# Side-chain swaps in a nanobody designed against muconolactone delta-isomerase

The target is bacterial muconolactone delta-isomerase: MLFSVRLVSRQPPDMSAEAWQQIVAEQYRAVKQLYDSGKIKAIYREVGVGVLAIFEVNDAREMDQIIAGLPMFRYFAETTVHALWDMAPTLASA

The starting nanobody, numbered sequentially along the chain: QVQLVESGGGLVQAGGSLRLSCAASGFTFSSQNMAWYRQAPGKEREWVAAISSVGDTTRYADSVKGRFTISRDNAKNTVYLQMNSLKPEDTAVYYCNVLIFRGRSGYSEYWGQGTQVTVSA

The two are predicted to dock like this:
Amino acid sequence: MLFSVRLVSRQPPDMSAEAWQQIVAEQYRAVKQLYDSGKIKAIYREVGVGVLAIFEVNDAREMDQIIAGLPMFRYFAETTVHALWDMAPTLASA
Amino acid sequence: QVQLVESGGGLVQAGGSLRLSCAASGFTFSSQNMAWYRQAPGKEREWVAAISSVGDTTRYADSVKGRFTISRDNAKNTVYLQMNSLKPEDTAVYYCNVLIFRGRSGYSEYWGQGTQVTVSA
């Protein structure tokens, strides 16, 4: 199943820059492995906003488990998820 | 307990082939994407290939495209890496990898012990 996931995060005002950078590094490591393993099909910096990623996962429960398990989950200010279906085969048949 | 055990490494001449295996246990193998990584001496560990849980989607690093094939057998809880047209730069320890997300409990990353591949000129 395909999902678009848009994430916007915010550094807590009482967190040091060093502590925040450690969390960001953990997030990027987790995201890189999701990308390398094929769970993330495509990922983009949404300029001035956050991150937009296209996931391919088994079902909506797995999508929820991944999002909730991300290192930055408790710091997400916005999380937007939409279910998708791949139109490319339909277009190839046109 | 999650375990990943690589095998099939060895010494091979340039242009040769090897097939690596990774036996997995301690998790629902058929629900997880699997990956191969490698680490050459003095270099950082790099991603090589990945395969989806059902085996219908594969991804490869540019350096191995067209030469390496990842596959899996969910009945045997095993992932494979067929390596053809091997080059001296493919010399590395090859690792099997899985990343398992557990919701609010976070995630866990698992690695095998690695298997040495040495490609002689």

All structures and effects on binding here are computed, not measured, and reflect how a structure prediction model rates the interface.

## CDR3 and CDR1 against the target helices

Round 1 swaps L99→I and F101→Y in the binder's CDR3. L99 rests against target Q33 and L34, and F101 fills a hydrophobic patch formed by target L34, I66, G69 and L70. Predicted binding is essentially unchanged, so the starting design remains the baseline. I99 loses target L34 and Y101 loses target L70, suggesting some tolerance for similar side chains.

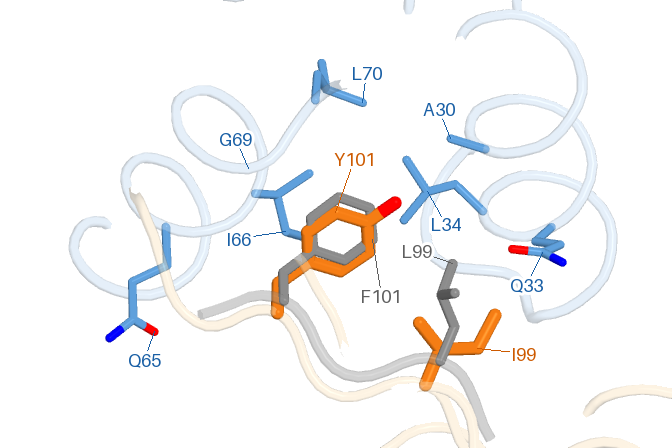
L99→I and F101→Y near target Q33, L34, I66 and L70, with old side chains gray, new ones orange and target residues blue. Each close-up shows one of several predicted models, with close polar atoms joined by dashes; only those that persist from model to model count as bonds in the text.

Round 2 tries N33→D in CDR1 and G103→R in CDR3. N33 hydrogen-bonds to the backbone of target S37 and touches K39, while G103 makes backbone-to-backbone hydrogen bonds with target Q65 and G69. The variant is a far poorer predicted binder, with no reliable placement on the target. Aspartate lacks asparagine's donor group, and arginine may crowd the close backbone approach. Either could be responsible.

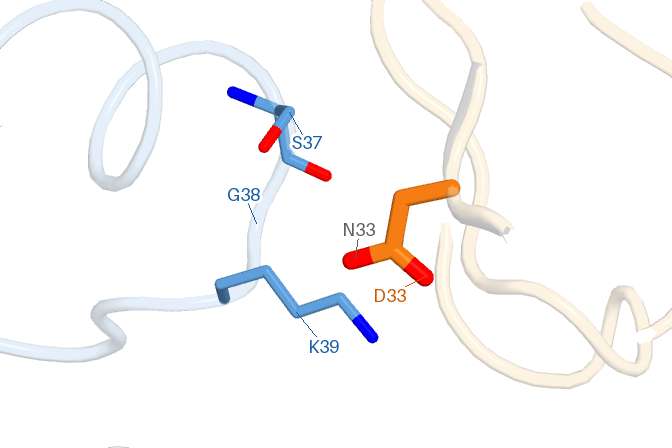
N33→D, laid onto the earlier pose, beside target S37, G38 and K39.

## CDR1 and CDR2 near the target's charged residues

Round 3 pairs Q32→E in CDR1 with T57→R in CDR2. Q32 has no lasting contact, and T57 grazes target K41. By the score this design is far superior, and it becomes the baseline. R57 lies along target strand residue E56 and forms a salt bridge with it, while E32 sits near the like-charged target E62. The bridge is the likelier explanation, though neither swap is tested alone.

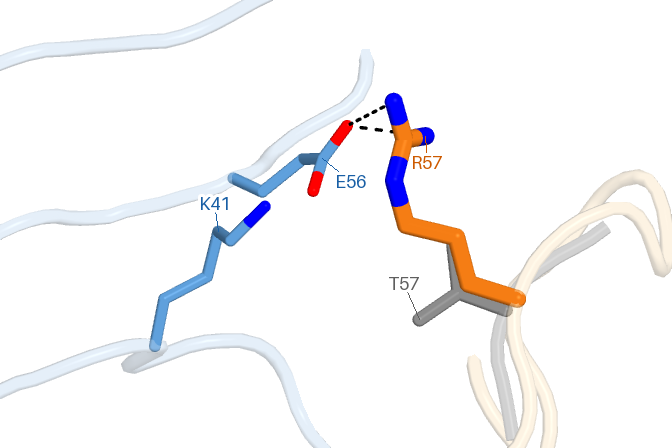
T57→R beside target K41 and E56.

## The hydrophobic patch and its rim

Round 4 makes F101→W, at the hydrophobic patch, and G106→S, at a CDR3 position that brushes target G69. The result is far inferior by the score, and the model cannot settle on a binding mode. Tryptophan may be too large for a site that accepts phenylalanine and tyrosine, or the loop may need glycine's flexibility at 106.

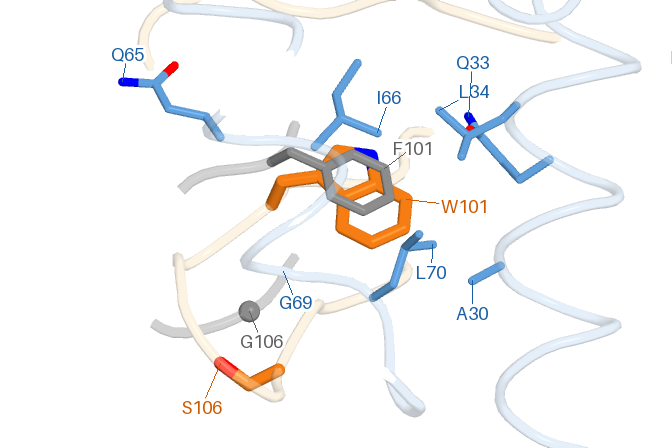
F101→W and G106→S, shown with target L34, I66, G69 and L70.

Round 5 combines E32→T with E109→Y. E32 lies near target E62, and E109 in CDR3 touches and hydrogen-bonds to target Q33. This is a much poorer predicted binder, and its position is uncertain. Removing the like-charge pairing evidently does not rescue it. A bulky ring may fit badly beside target Q33, or E32 may contribute more than its contacts show.

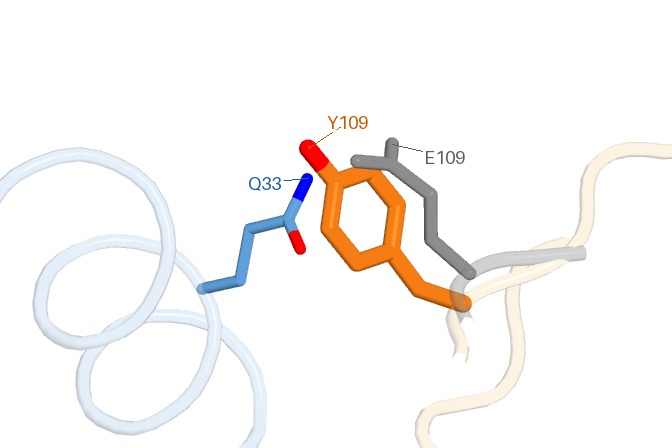
E109→Y, laid onto the earlier pose, next to target Q33.

## Contacts spanning the three loops

Round 6 brings S31→R, R57→K and G103→W. The backbone of S31 in CDR1 hydrogen-bonds to target N58, R57 pairs with target E56, and G103 holds the backbone of target Q65 and G69. The design is far inferior by the score, with no dependable pose. Lysine keeps the positive charge, so the two large additions at backbone contacts seem the likelier culprits.

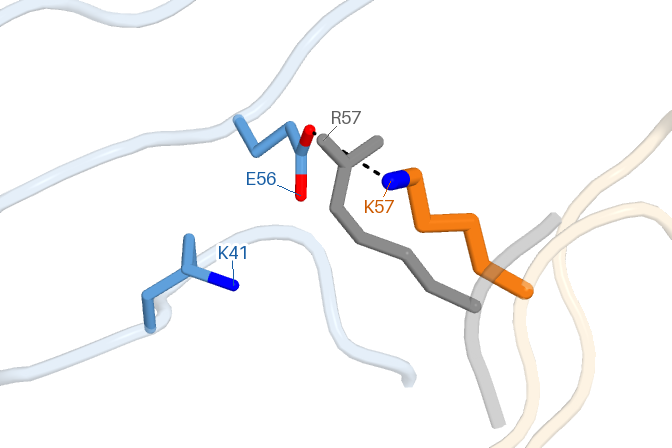
R57→K near target K41 and E56.

Round 7 tests S31→K, N33→S and F101→D, whose original residues engage target N58, target S37 and K39, and the hydrophobic patch, respectively. Again the variant is a far poorer predicted binder that the model cannot place convincingly. Burying aspartate among leucines and isoleucine should be costly, although the CDR1 swaps may share the blame.

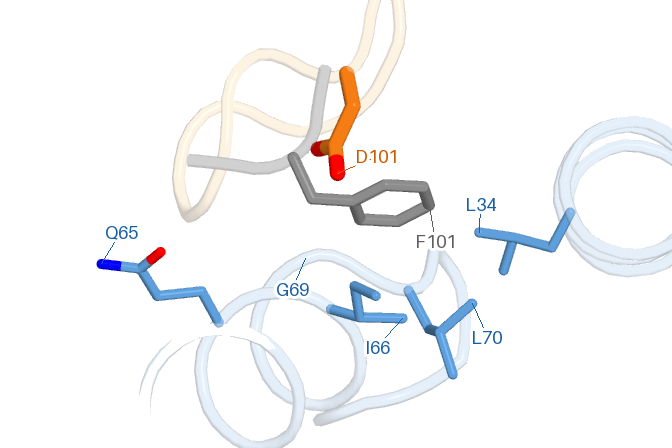
F101→D beside target L34, I66, G69 and L70.

## The helix around target Q33, and the CDR1 and CDR2 loops

Round 8 swaps G55→R in CDR2, where glycine has no steady contact, and L99→Q, where leucine leans on target Q33 and L34. The pair gives a better predicted binder and is carried forward. Q99 stays against target Q33 and hydrogen-bonds to the backbone of target A30 and L34, while R55 finds no consistent partner.

The interface also shifts. Binder Y37 meets target D36, and binder V54 meets target E56 and V57. Binder R57 and R59 lose some packing, and binder E109 loses its hydrogen bond. Glutamine's amide plausibly suits this partly polar helix face, but arginine could also help through overall charge or loop shape.

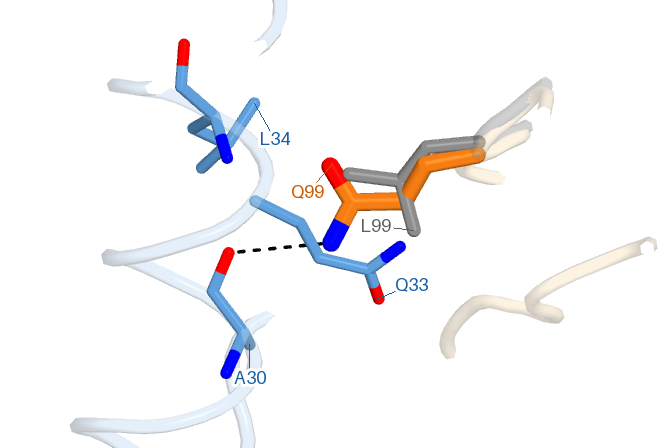
L99→Q beside target A30, Q33 and L34.

Round 9 revisits both sites with R55→D and Q99→L, replacing an arginine without a fixed partner and the glutamine bonded to the target helix. By the score, the variant is far inferior. D55 sits near target E56, and L99 returns to target Q33 and L34 without the backbone hydrogen bonds. Binder E109 regains its bond to target Q33, but binder N97 loses one there. Also gone are the binder Y37 contact and a salt bridge that the baseline makes from binder E32 to target K39. Repulsion and lost hydrogen bonds probably both contribute.

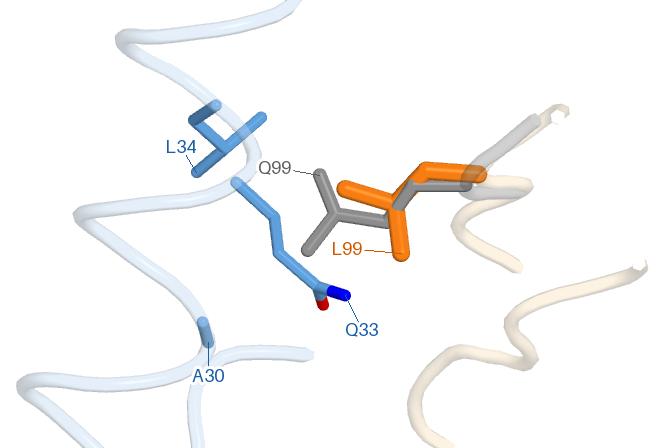
Q99→L beside target A30, Q33 and L34.

Round 10 makes S31→T and M34→I in CDR1 and D56→G in CDR2. Only S31 has a steady contact, its backbone bond to target N58. The design is superior by the score and takes over as the baseline. T31 keeps that bond, and I34 and G56 make no steady contacts, so the contacts do not explain the gain. Removing an acid from a loop facing target E56 is one possible reason.

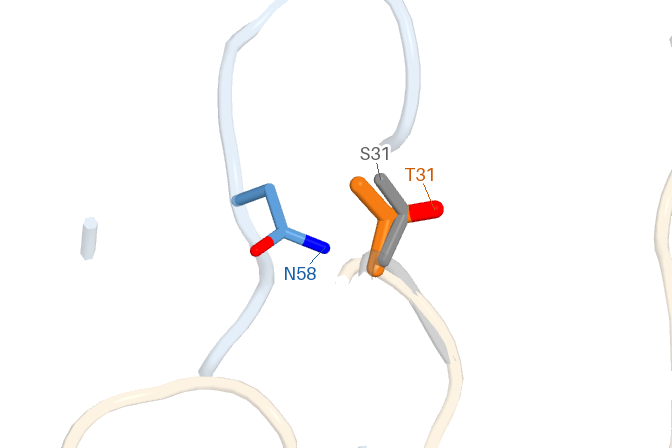
S31→T next to target N58.

## CDR2 along the target strand

Round 11 tries S53→Y and R104→I. S53 in CDR2 hydrogen-bonds to target N58, and R104 in CDR3 lies against target F73. A much poorer predicted binder results. I104 still touches target F73, and Y53 presses against target V57 and N58, bonding to their backbone. However, binder T31 loses its bond to target N58, and binder V54 loses both target V57 and N58. The ring appears to displace its neighbors, so new contacts need not mean a net gain.

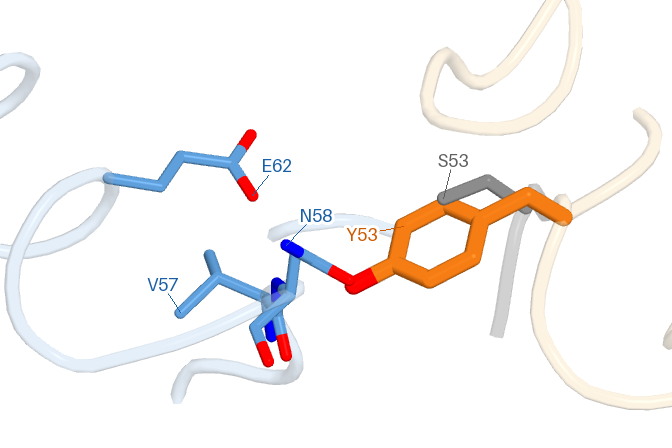
S53→Y near target V57, N58 and E62.

Round 12 pairs A50→H with R57→E in CDR2. A50 sits against target S37, and R57 bridges to target E56 while lying near the like-charged K41. The variant is far inferior by the score and has no trustworthy pose. Glutamate would turn attraction to target E56 into repulsion, and histidine may not fit in alanine's space.

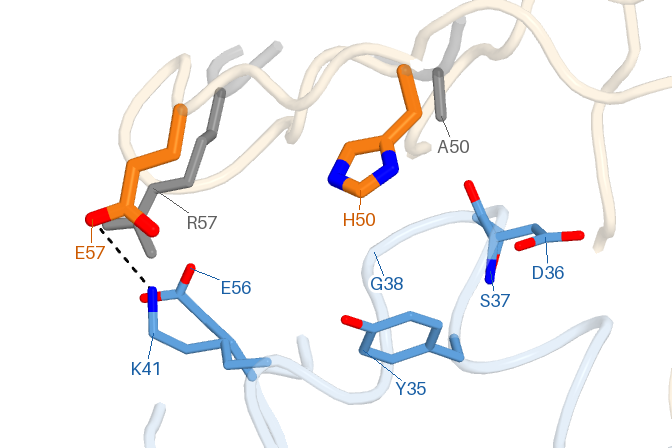
A50→H and R57→E, shown with target S37, K41 and E56.

Round 13 applies R57→T and G103→P, at the salt bridge to target E56 and the backbone bonds to target Q65 and G69. It yields a far poorer predicted binder, with no clear docking. Threonine cannot form the bridge, but the starting design docks with it. That points to proline, which has no backbone NH and restricts the loop's shape.

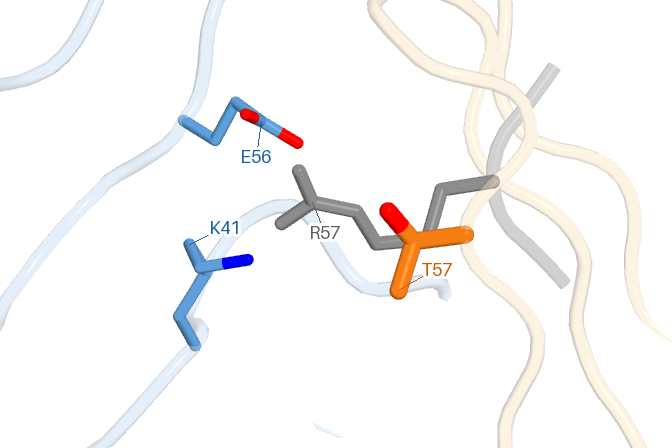
R57→T near target K41 and E56.

Round 14 combines V54→H with G103→R. V54 nestles against target E56, V57 and N58, and G103 meets the target helix backbone. By the score this is far inferior, and the binding mode is unresolved. Histidine may be too bulky at 54, but the arginine swap shared with round 2 is also suspect.

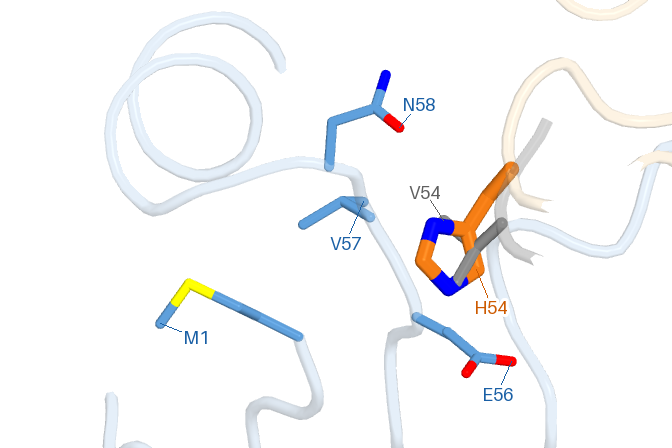
V54→H beside target E56, V57 and N58.

Round 15 introduces A50→P and G103→P, at the contact with target S37 and the bonds to target Q65 and G69. This too is a much poorer predicted binder without a credible placement. Proline could disrupt the binder strand at 50, the loop at 103, or both.

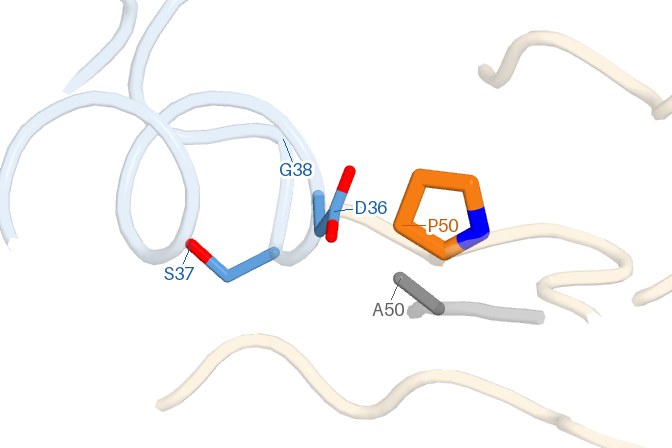
A50→P beside target D36, S37 and G38.

## CDR3 near target P71

Round 16 swaps G106→D and Y107→L. G106 skims target G69, and Y107 spans target A30 and P71. The design is inferior by the score. D106 still only grazes target G69, and L107 keeps target P71 but loses A30. Binder S105 gains a backbone bond to target A68, while binder G103 loses its bond to target G69. The shorter leucine and a shifted loop may both cost something.

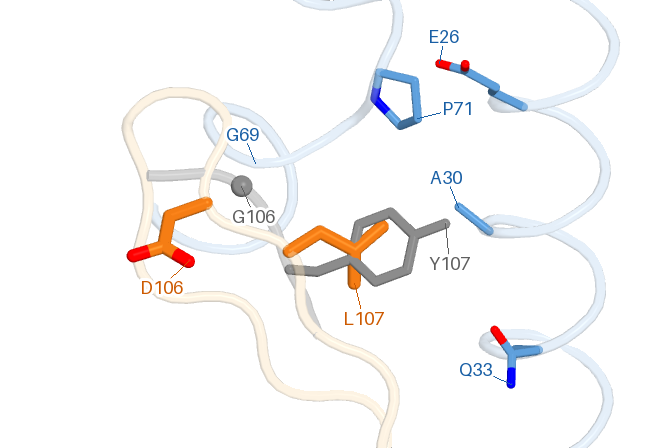
G106→D and Y107→L near target A30, G69 and P71.

Round 17 makes R59→L, G106→Y and Y107→W. R59 in CDR2 hydrogen-bonds to the backbone of target Y35 and D36, G106 is just within reach of target G69, and Y107 covers target A30 and P71. The variant is a far poorer predicted binder. W107 retains both partners and binder E109 regains its bond to target Q33, but L59 merely brushes target G38 and Y106 adds little. Binder G103 loses its bonds to both target Q65 and G69. Losing backbone anchors on two helices is the likely cause.

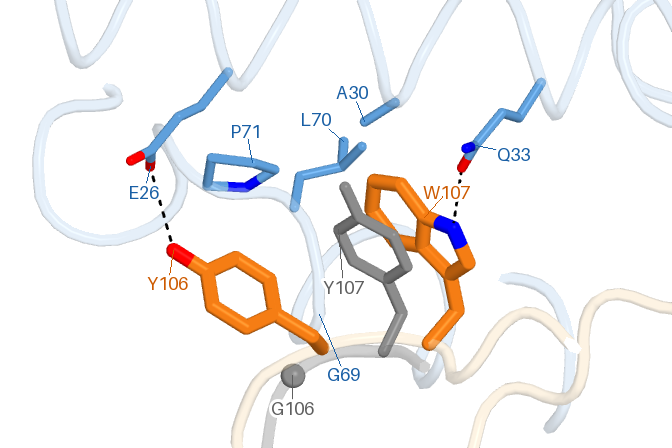
G106→Y and Y107→W near target A30, G69 and P71.

## What this target wants from a binder

The best design is the round 10 baseline, a far better predicted binder than the start, with a confidently modelled interface. It carries S31→T, Q32→E, M34→I, G55→R, D56→G, T57→R and L99→Q.

Its sequence is: QVQLVESGGGLVQAGGSLRLSCAASGFTFSTENIAWYRQAPGKEREWVAAISSVRGRTRYADSVKGRFTISRDNAKNTVYLQMNSLKPEDTAVYYCNVQIFRGRSGYSEYWGQGTQVTVSA

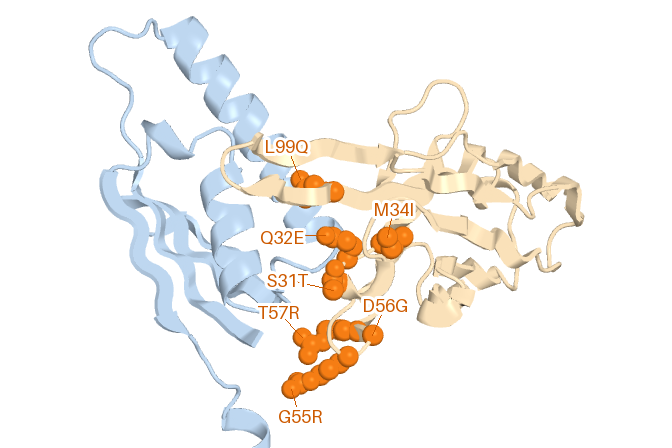
The final complex, with the target pale blue, the binder pale orange and side chains that differ from the start as orange spheres.

Since every round changes several residues, preferences at single positions are inferences. In CDR3, the predictions favor phenylalanine or perhaps tyrosine at 101 on the hydrophobic patch, an aromatic at 107 across target A30 and P71, and glutamine at 99 bonding to the helix backbone. They also favor glycine at 103 and 106, as every variant replacing either scores lower.

In CDR2, they favor arginine at 57 for target E56, arginine at 59 for the backbone of target Y35 and D36, and compact residues at 50, 53 and 54. In CDR1, they favor serine or threonine at 31, glutamate at 32 near target K39, and asparagine at 33 for target S37. Framework Y37 and W47 complete the interface at target D36.

The predictions argue against acids near target E56 or in the hydrophobic patch, and against bulky residues or prolines where the binder closely approaches the target's backbone.